Side-chain swaps in a minibinder against a DUF3232 protein

The target is a DUF3232 domain-containing protein from Clostridia.

Target sequence: MGIKQRVNLLIQAIETDKSEETLKTRKKQMIKNLLESSLKYVHIVVIQGVEIQVDNGDGDPQRLQELASIDQNRSRAHDSIIGVINAVNRMCVHYELAPIYQGKETRRDIGDFTLEIVSEYFADRL

Starting minibinder sequence: SEREEEIYEMIKNVYETIEELEKRIEEIRKSGGGGSSDLEISDLLVQIAENFAKLAELAVALPEVD

Here is the predicted structure of the unmutated complex.
């Protein structure tokens, strides 16, 4: 089952949830919007962040310090994406659906997963 | 409930913060920023990512509030 279908199953489960806690129209729409926005924007932010090239700073101590700070920011963004994935996985479990992602948490594997989400789920909306 | 309204208000504030961060990045890119702007853009992108992680946590909290 592809990622687009997994995302659609979660959205469908939220939209059809008839429990008292989630029957309000405002609540259902907000949960849907938060999940879609979180998946889309975390991916876009990570891609834009990796486009900043890392170099050796050409011996400039100030540039070397900036590049180190940028690399630390990439680690923080990576942790944030894992946080988004974990939250979405908890929603999947709540609705008795398969987790959205069960792969490795390396920068490469997370990057590949988020690219797949954007290319398969959000391409028509961009 | 009061807790649901608190969560909605938190969500609203997070969206507003993200919008402000996106506008700041656009301003920097339009001004043709040099190498020192790389760090500023990187800082802003991280703040956006962290705010989206906060949105995801609020989405999980919202179904569980009574």
């Amino acid at each position: 089952m592809g990622i687009k279908q997994r995302v659609n199953l979660l959205i469908q489960a939220i939209e059809t949830d008839k429990s008292e806690e989630t029957l309000k129209t405002r609540k259902k729409q907000m949960i849907k919007n938060l999940l879609e926005s979180s998946l889309k924007y975390v991916h876009i932010v990570v891609i834009q962040g990796v486009e900043i090239q890392v170099d050796n700073g050409d011996g400039d101590p100030q540039r070397l310090q900036e590049l180190a700070s940028i690399d630390q920011n990439r680690s923080r963004a990576h942790d944030s994406i894992i946080g988004v994935i974990n939250a979405v996985n908890r929603m999947c479990v709540h609705y008795e659906l398969a987790p959205i992602y069960q792969g490795k948490e390396t920068r490469r594997d997370i990057g590949d997963f988020t690219l797949e989400i954007v290319s398969e789920y959000f391409a028509d909306r961009l | 409930s009061e807790r649901e309204e608190e969560i909605y208000e938190m969500i609203k504030n997070v969206y507003e913060t993200i919008e402000e961060l996106e506008k700041r990045i656009e301003e920097i890119r339009k001004s043709g920023g040099g190498g020192s702007s790389d760090l500023e853009i990187s800082d802003l992108l991280v703040q956006i990512a962290e705010n989206f992680a906060k949105l995801a946590e609020l989405a999980v909290a919202l179904p569980e509030v009574d």

Every structure and outcome here reflects a computed prediction of the interface, and none is a laboratory measurement.

The first variant, L39D, ranks far worse than the starting design. Leu39, early in the binder's second helix, rests against target Ser69 and Ile70, and with aspartate there the binder cannot be placed with confidence. A plausible reading is that this design relies on the hydrophobic contact, which a short, charged side chain cannot supply.

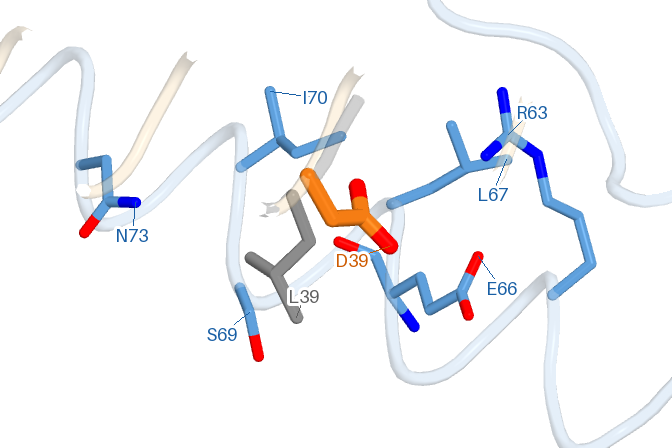
L39D laid onto the earlier pose near target Glu66, Ser69 and Ile70, with the old side chain gray, the new one orange and target residues blue. Throughout, dashed lines are the polar contacts of just the one model drawn; some don't hold up in repeat predictions, and the text doesn't count them.

I11F+E50R+A56F is far inferior by the score. Beforehand, Ile11 in the binder's first helix touches target Met30, while in its second helix Glu50 forms a salt bridge with target Arg76 and Ala56 meets target Val84. The variant has no reliable bound structure. Facing arginines could repel, and either phenylalanine could crowd its neighbors, but the effects cannot be separated.

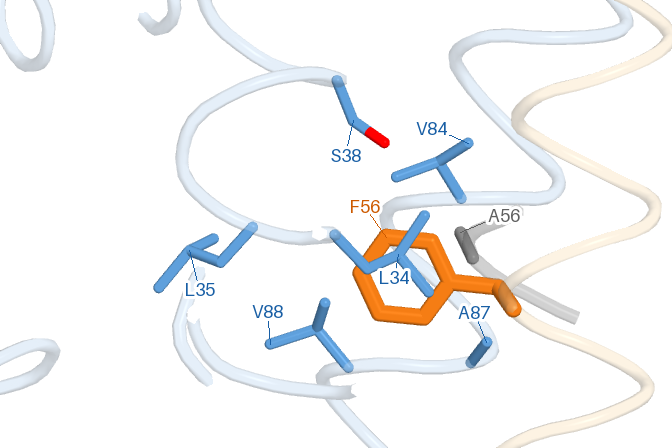
A56F among target Leu34, Ser38, Val84 and Ala87.

A56Q ranks worse. Glutamine keeps the contact with target Val84 and adds a hydrogen bond to target Ser38, while binder Tyr15 gains contact with target Ser37. Added contacts need not improve a design: fitting a larger, polar group into an alanine's space may cost more than the hydrogen bond returns.

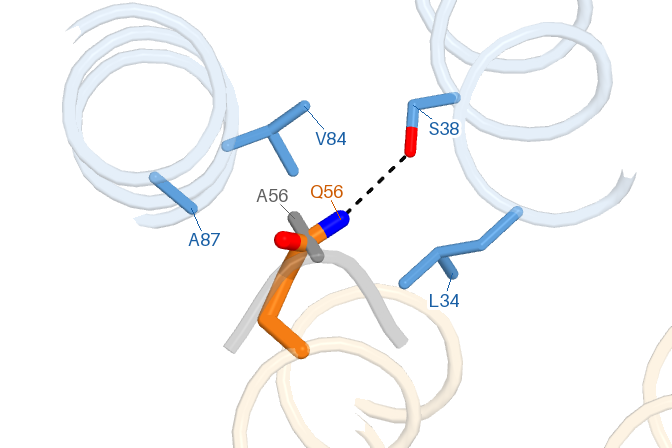
A56Q beside target Ser38 and Val84.

V60W, late in the second helix, is expected to reduce affinity greatly. Valine sits against target Ala87 and Met91, whereas tryptophan meets target Arg90 and Met91. Farther back along the helix, binder Leu45 loses target Val45, suggesting that the bulky ring disturbs how the helix is seated.

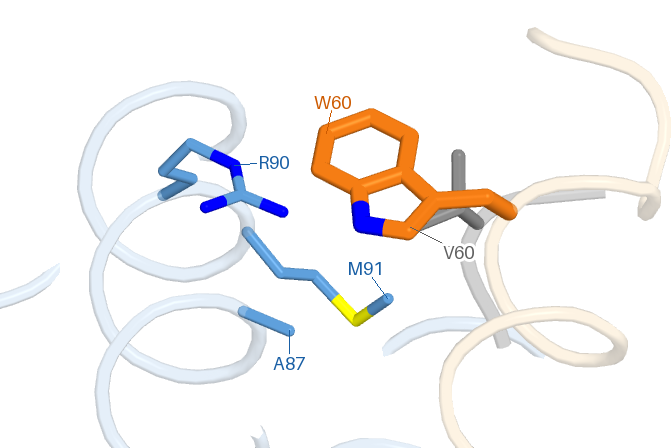
V60W near target Ala87, Arg90 and Met91, with the old binder laid onto the new pose.

L39I ranks far worse. Isoleucine touches target Glu66 instead of Ser69 and Ile70, and the binder shifts. Binder Gly35 loses its backbone hydrogen bond to target Arg63, binder Asp38 loses its salt bridge to that arginine, and binder Ser42 leaves target Ile70. Isoleucine matches leucine in size but branches closer to the backbone, so shape seems to matter in this setting.

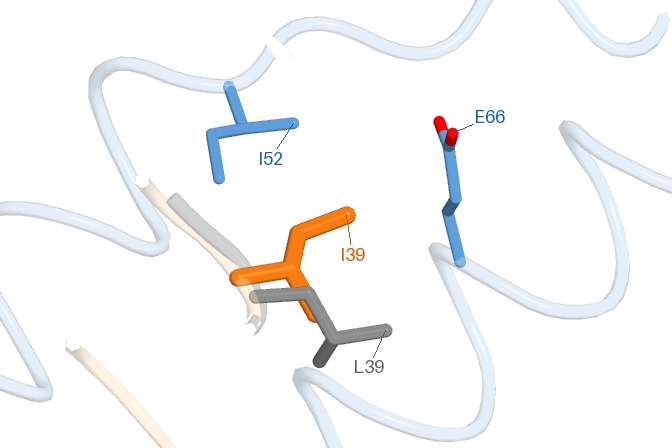
L39I with target Ile52 and Glu66, the old binder overlaid on the new pose.

By the score, E50L is far inferior. Leucine cannot make glutamate's salt bridge to target Arg76, and the prediction settles on no trustworthy arrangement. The starting design may depend on having an acidic partner for that arginine.

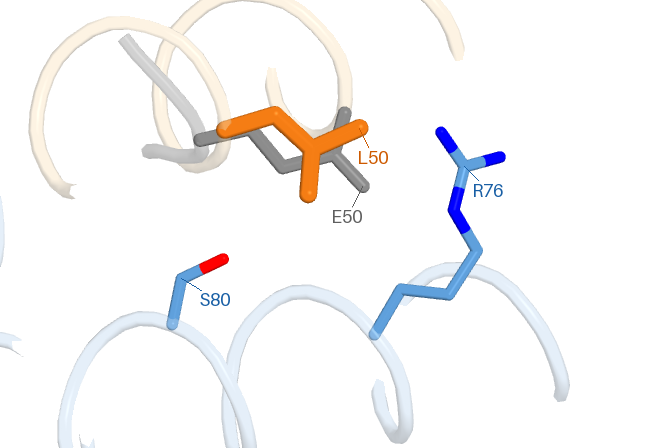
E50L laid onto the earlier pose beside target Arg76 and Ser80.

With S42A, affinity is expected to fall sharply. Ser42, in the binder's second helix, lies against target Ile70 and hydrogen bonds to target Asn73, while the variant's placement is uncertain. Because alanine removes only the hydroxyl, that hydrogen bond is the likely loss.

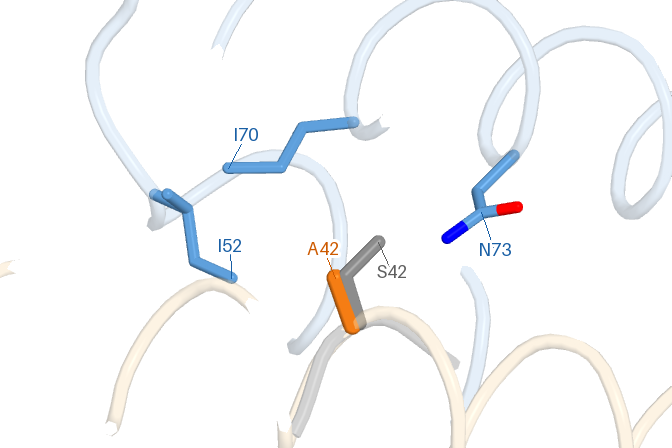
S42A laid onto the earlier pose near target Ile52, Ile70 and Asn73.

A49Y ranks far worse. Ala49, midway along the binder's second helix, only grazes target Val42 and Ser80, and tyrosine yields no dependable model of the complex. Light contact does not guarantee spare room, and the ring probably does not fit between the helices.

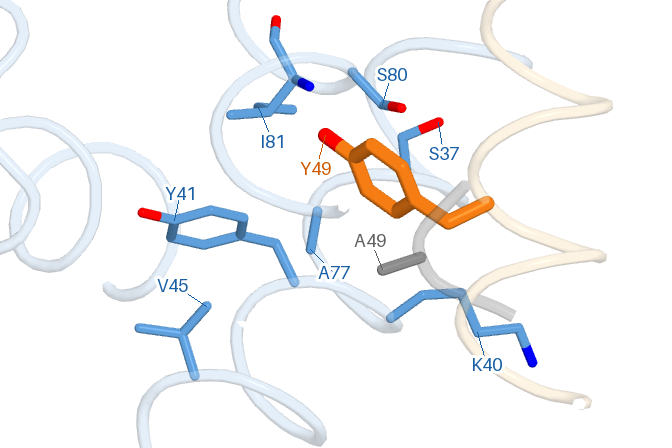
A49Y among target Tyr41, Val45, Ala77 and Ser80.

L45I+L55F+V60Y, all in the second helix, is inferior by the score. Binder position 45 moves from target Val45 to Ile44, position 55 stays against target Leu34, and position 60 trades target Ala87 and Met91 for Arg90. Binder Glu22 gains a salt bridge with target Lys40. Poorer hydrophobic fit may outweigh that gain, though no single swap can be blamed.

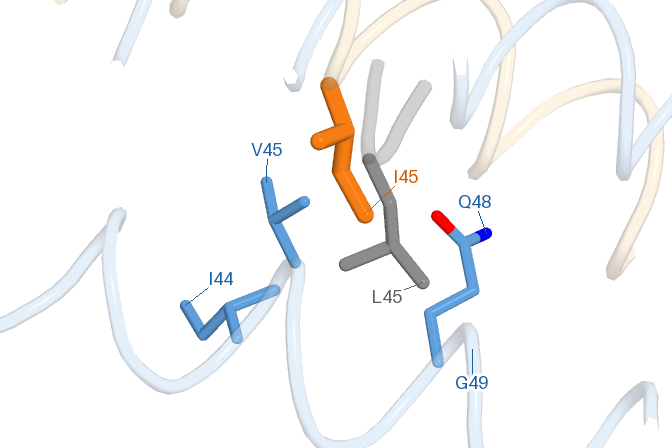
L45I beside target Ile44, Val45 and Gln48.

E22R+R29V+A49S is expected to reduce affinity substantially. In the binder's first helix, position 22 just brushes target Tyr41 before and after, and position 29 has no lasting target contact in either form. Binder Ser49 keeps a faint contact with target Ser80 but not with Val42. These contacts do not explain so large a drop.

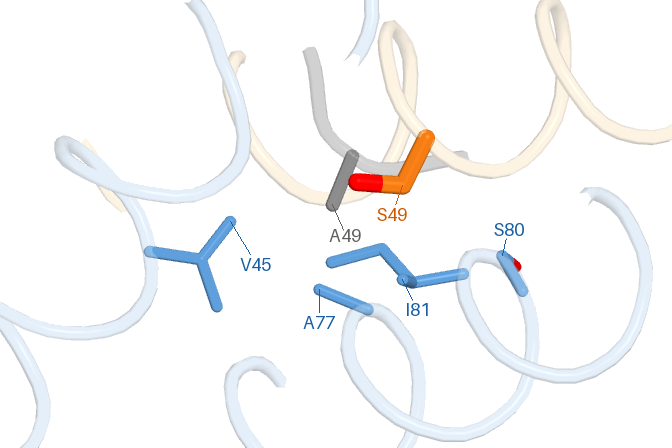
A49S near target Val45, Ala77, Ser80 and Ile81.

A56L ranks far worse. Where alanine fits against target Val84, leucine leaves the binding mode unresolved. Since glutamine and the combination containing phenylalanine also fare poorly, the likeliest limit here is space, whatever the side chain's polarity.

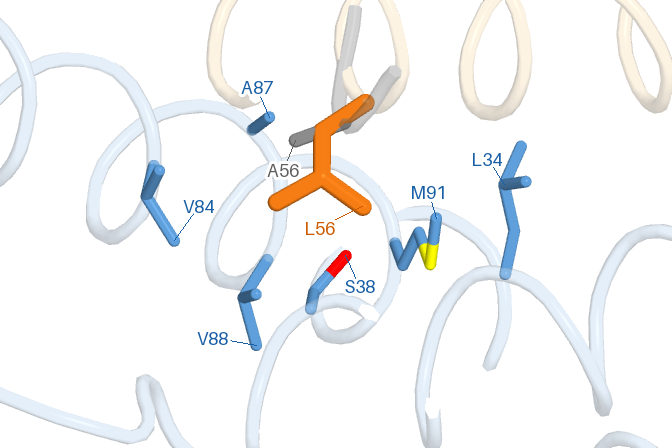
A56L among target Leu34, Ser38, Val84 and Val88.

E50Q is inferior by the score. The salt bridge to target Arg76 gives way to glancing contacts with target Arg76 and Ser80. Glutamine has nearly the shape of glutamate without its charge, so this result, together with E50L, suggests that charge pairing matters in the starting design.

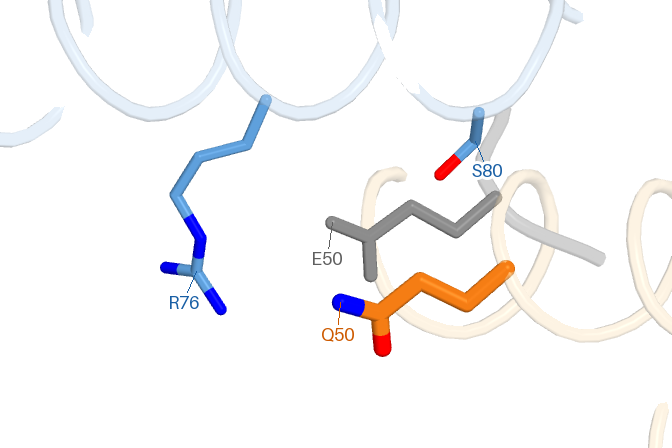
E50Q beside target Arg76 and Ser80.

V60M is expected to reduce affinity. Methionine keeps target Met91 but gives up Ala87, and binder Leu45 again loses target Val45. Taken with the tryptophan and tyrosine variants, this suggests that compact valine seats the helix better than longer side chains do.

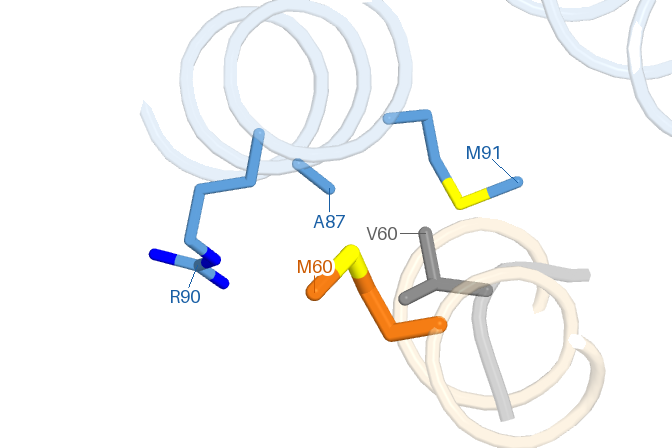
V60M with target Ala87, Arg90 and Met91.

S36R+L39W+I48M ranks far worse. Beforehand, Ser36 in the binder's loop skims target Glu66, binder Leu39 covers target Ser69 and Ile70, and binder Ile48 has no consistent partner. The variant gives no credible docked structure. Tryptophan's bulk is one possible cause, but it is not tested alone.

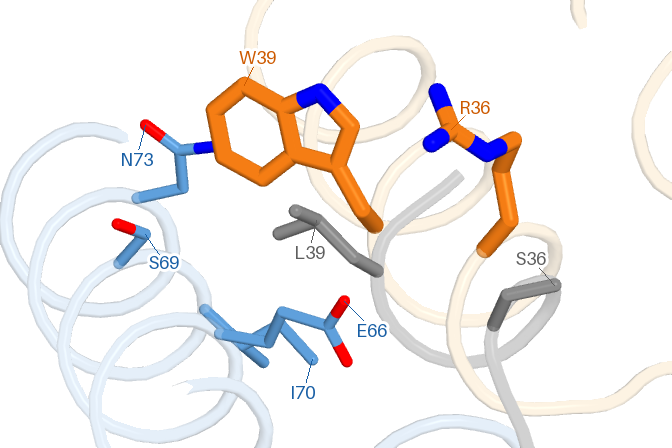
L39W and S36R near target Glu66, Ser69, Ile70 and Asn73.

D43E+V46A+L55V ranks better and becomes the best design so far, so all three second-helix swaps are carried forward. Binder Asp43 hydrogen bonds to target Asn73, whereas the longer Glu43 forms a salt bridge with target Arg76. Binder Ala46 keeps valine's contacts with target Asn73 and Arg76 but not Ala77, and binder Val55 still meets target Leu34. Elsewhere, binder Glu50 gains a backbone hydrogen bond with target Ser80, and binder Phe52 loses contact with target Ser37. A second acid at the arginine may help, and smaller side chains may let the helix settle closer, but the credit belongs to the set.

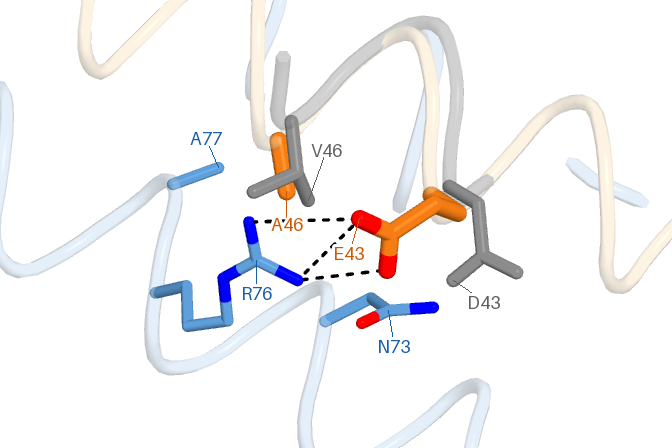
V46A and D43E beside target Asn73, Arg76 and Ala77.

P63L, added to that design, is superior by the score and is kept in the new best design so far. At the end of the binder's second helix, proline touches target Ile31, Met91 and His94. Leucine retains these and also reaches target Tyr95. Binder Ile11 picks up contact with target Met30 and binder Tyr15 a hydrogen bond to target Ser37, while binder Phe52 loses a backbone hydrogen bond with target Ser38. Leucine probably fills this largely hydrophobic patch more fully, and its backbone, unlike proline's, can donate a helical hydrogen bond.

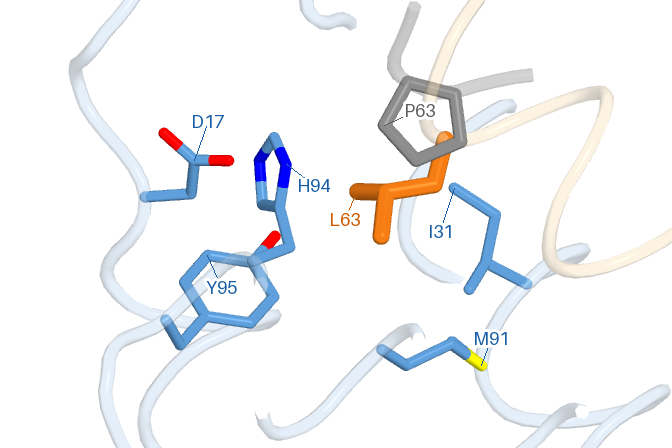
P63L among target Ile31, Met91, His94 and Tyr95.

L39D+E50S+F52A ranks about level with the best design so far and is not kept. Binder Asp39 hydrogen bonds to target Ser69, replacing leucine's contacts with target Glu66, Ser69 and Ile70. Binder Ser50 lacks the salt bridge to target Arg76 and only brushes Ser80. Binder Ala52 keeps target Tyr41 but loses Ser37 and Ser38. In the binder's first helix, Tyr15 now lies against target Ser37 and Tyr41, and binder Ile18 also reaches that tyrosine. Binder Tyr8 loses target Arg26, and binder Asp38 loses target Ile70.

Compare this with the starting design, where L39D or removing the charge at position 50 is costly. Binder Glu43 may now satisfy target Arg76, and the improved interface may better absorb the loss of leucine, although compensation among the three swaps is also possible.

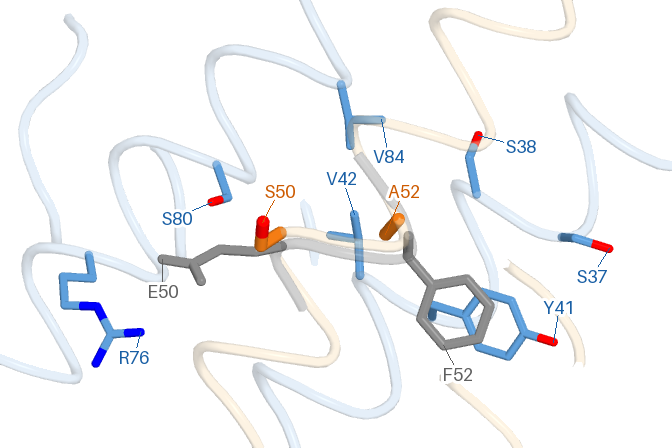
F52A and E50S with target Ser37, Ser38, Tyr41, Arg76 and Ser80.

F52A alone leaves expected affinity essentially unchanged and is not kept either. Alanine again holds on to only target Tyr41, while binder Tyr15 gains target Ser37 and Tyr41 and binder Ile18 gains target Tyr41. Binder Glu4 loses its salt bridge to target Lys27, and binder Asp38 and Leu39 lose target Ile70 and Glu66, respectively. The first helix appears to cover the surface vacated by the ring, which may explain why so large a side chain is dispensable.

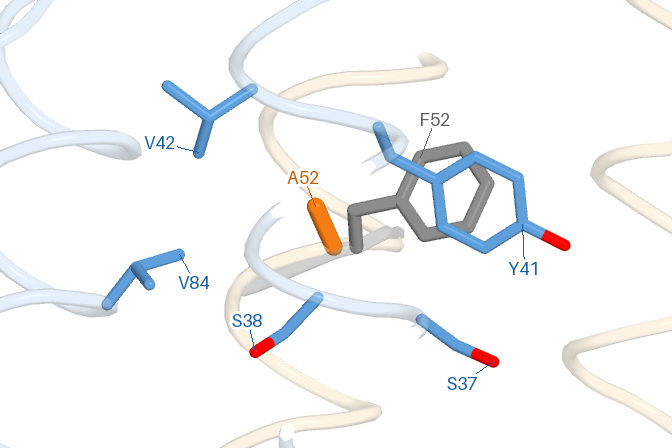
F52A near target Ser37, Ser38 and Tyr41.

The best design overall carries D43E+V46A+L55V+P63L. It ranks far better than the start, and its interface is predicted with confidence.

Final sequence: SEREEEIYEMIKNVYETIEELEKRIEEIRKSGGGGSSDLEISELLAQIAENFAKVAELAVALLEVD

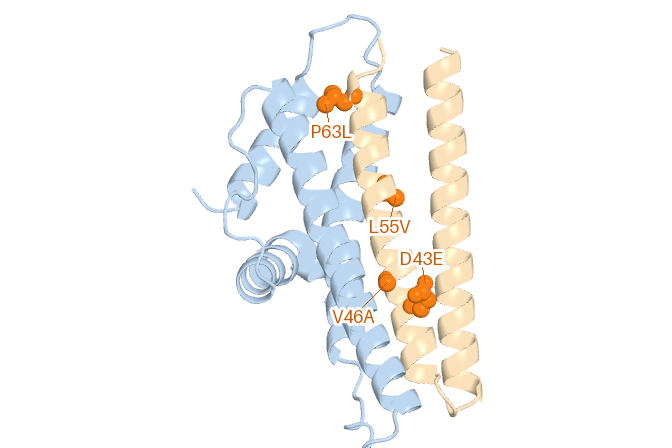
The final complex, with the target pale blue, the binder pale orange and the side chains that differ from the start shown as orange spheres.

Against this target, the predictions favor a binder whose second helix carries most of the interface with a closely fitting face. Alanine suits binder positions 49 and 56, opposite target Ala77 and Val84, and valine suits position 60, against target Ala87 and Met91. Leucine at binder position 63 is preferred to proline for the patch of target Ile31, Met91, His94 and Tyr95. Binder Ala46 and Val55 are supported only as a set with Glu43. Further hydrophobic contact comes from binder Leu45 on target Val45, and from binder Tyr8, Ile11 and Tyr15 around target Met30 and Leu34.

Among polar contacts, the predictions favor serine at binder position 42 for target Asn73 and an acidic partner for target Arg76, supplied here by binder Glu43 and Glu50. Binder Glu4, Asp38 and Glu57 also pair with target Lys27, Arg63 and Arg90, respectively, though no swap tests them. Leucine is the safest choice at binder position 39, even if the improved design appears less dependent on it, and position 52 does not need an aromatic ring. The changes the predictions discourage are adding bulk at binder positions 49, 56 and 60, removing the hydroxyl at position 42, and leaving target Arg76 without a negative charge nearby.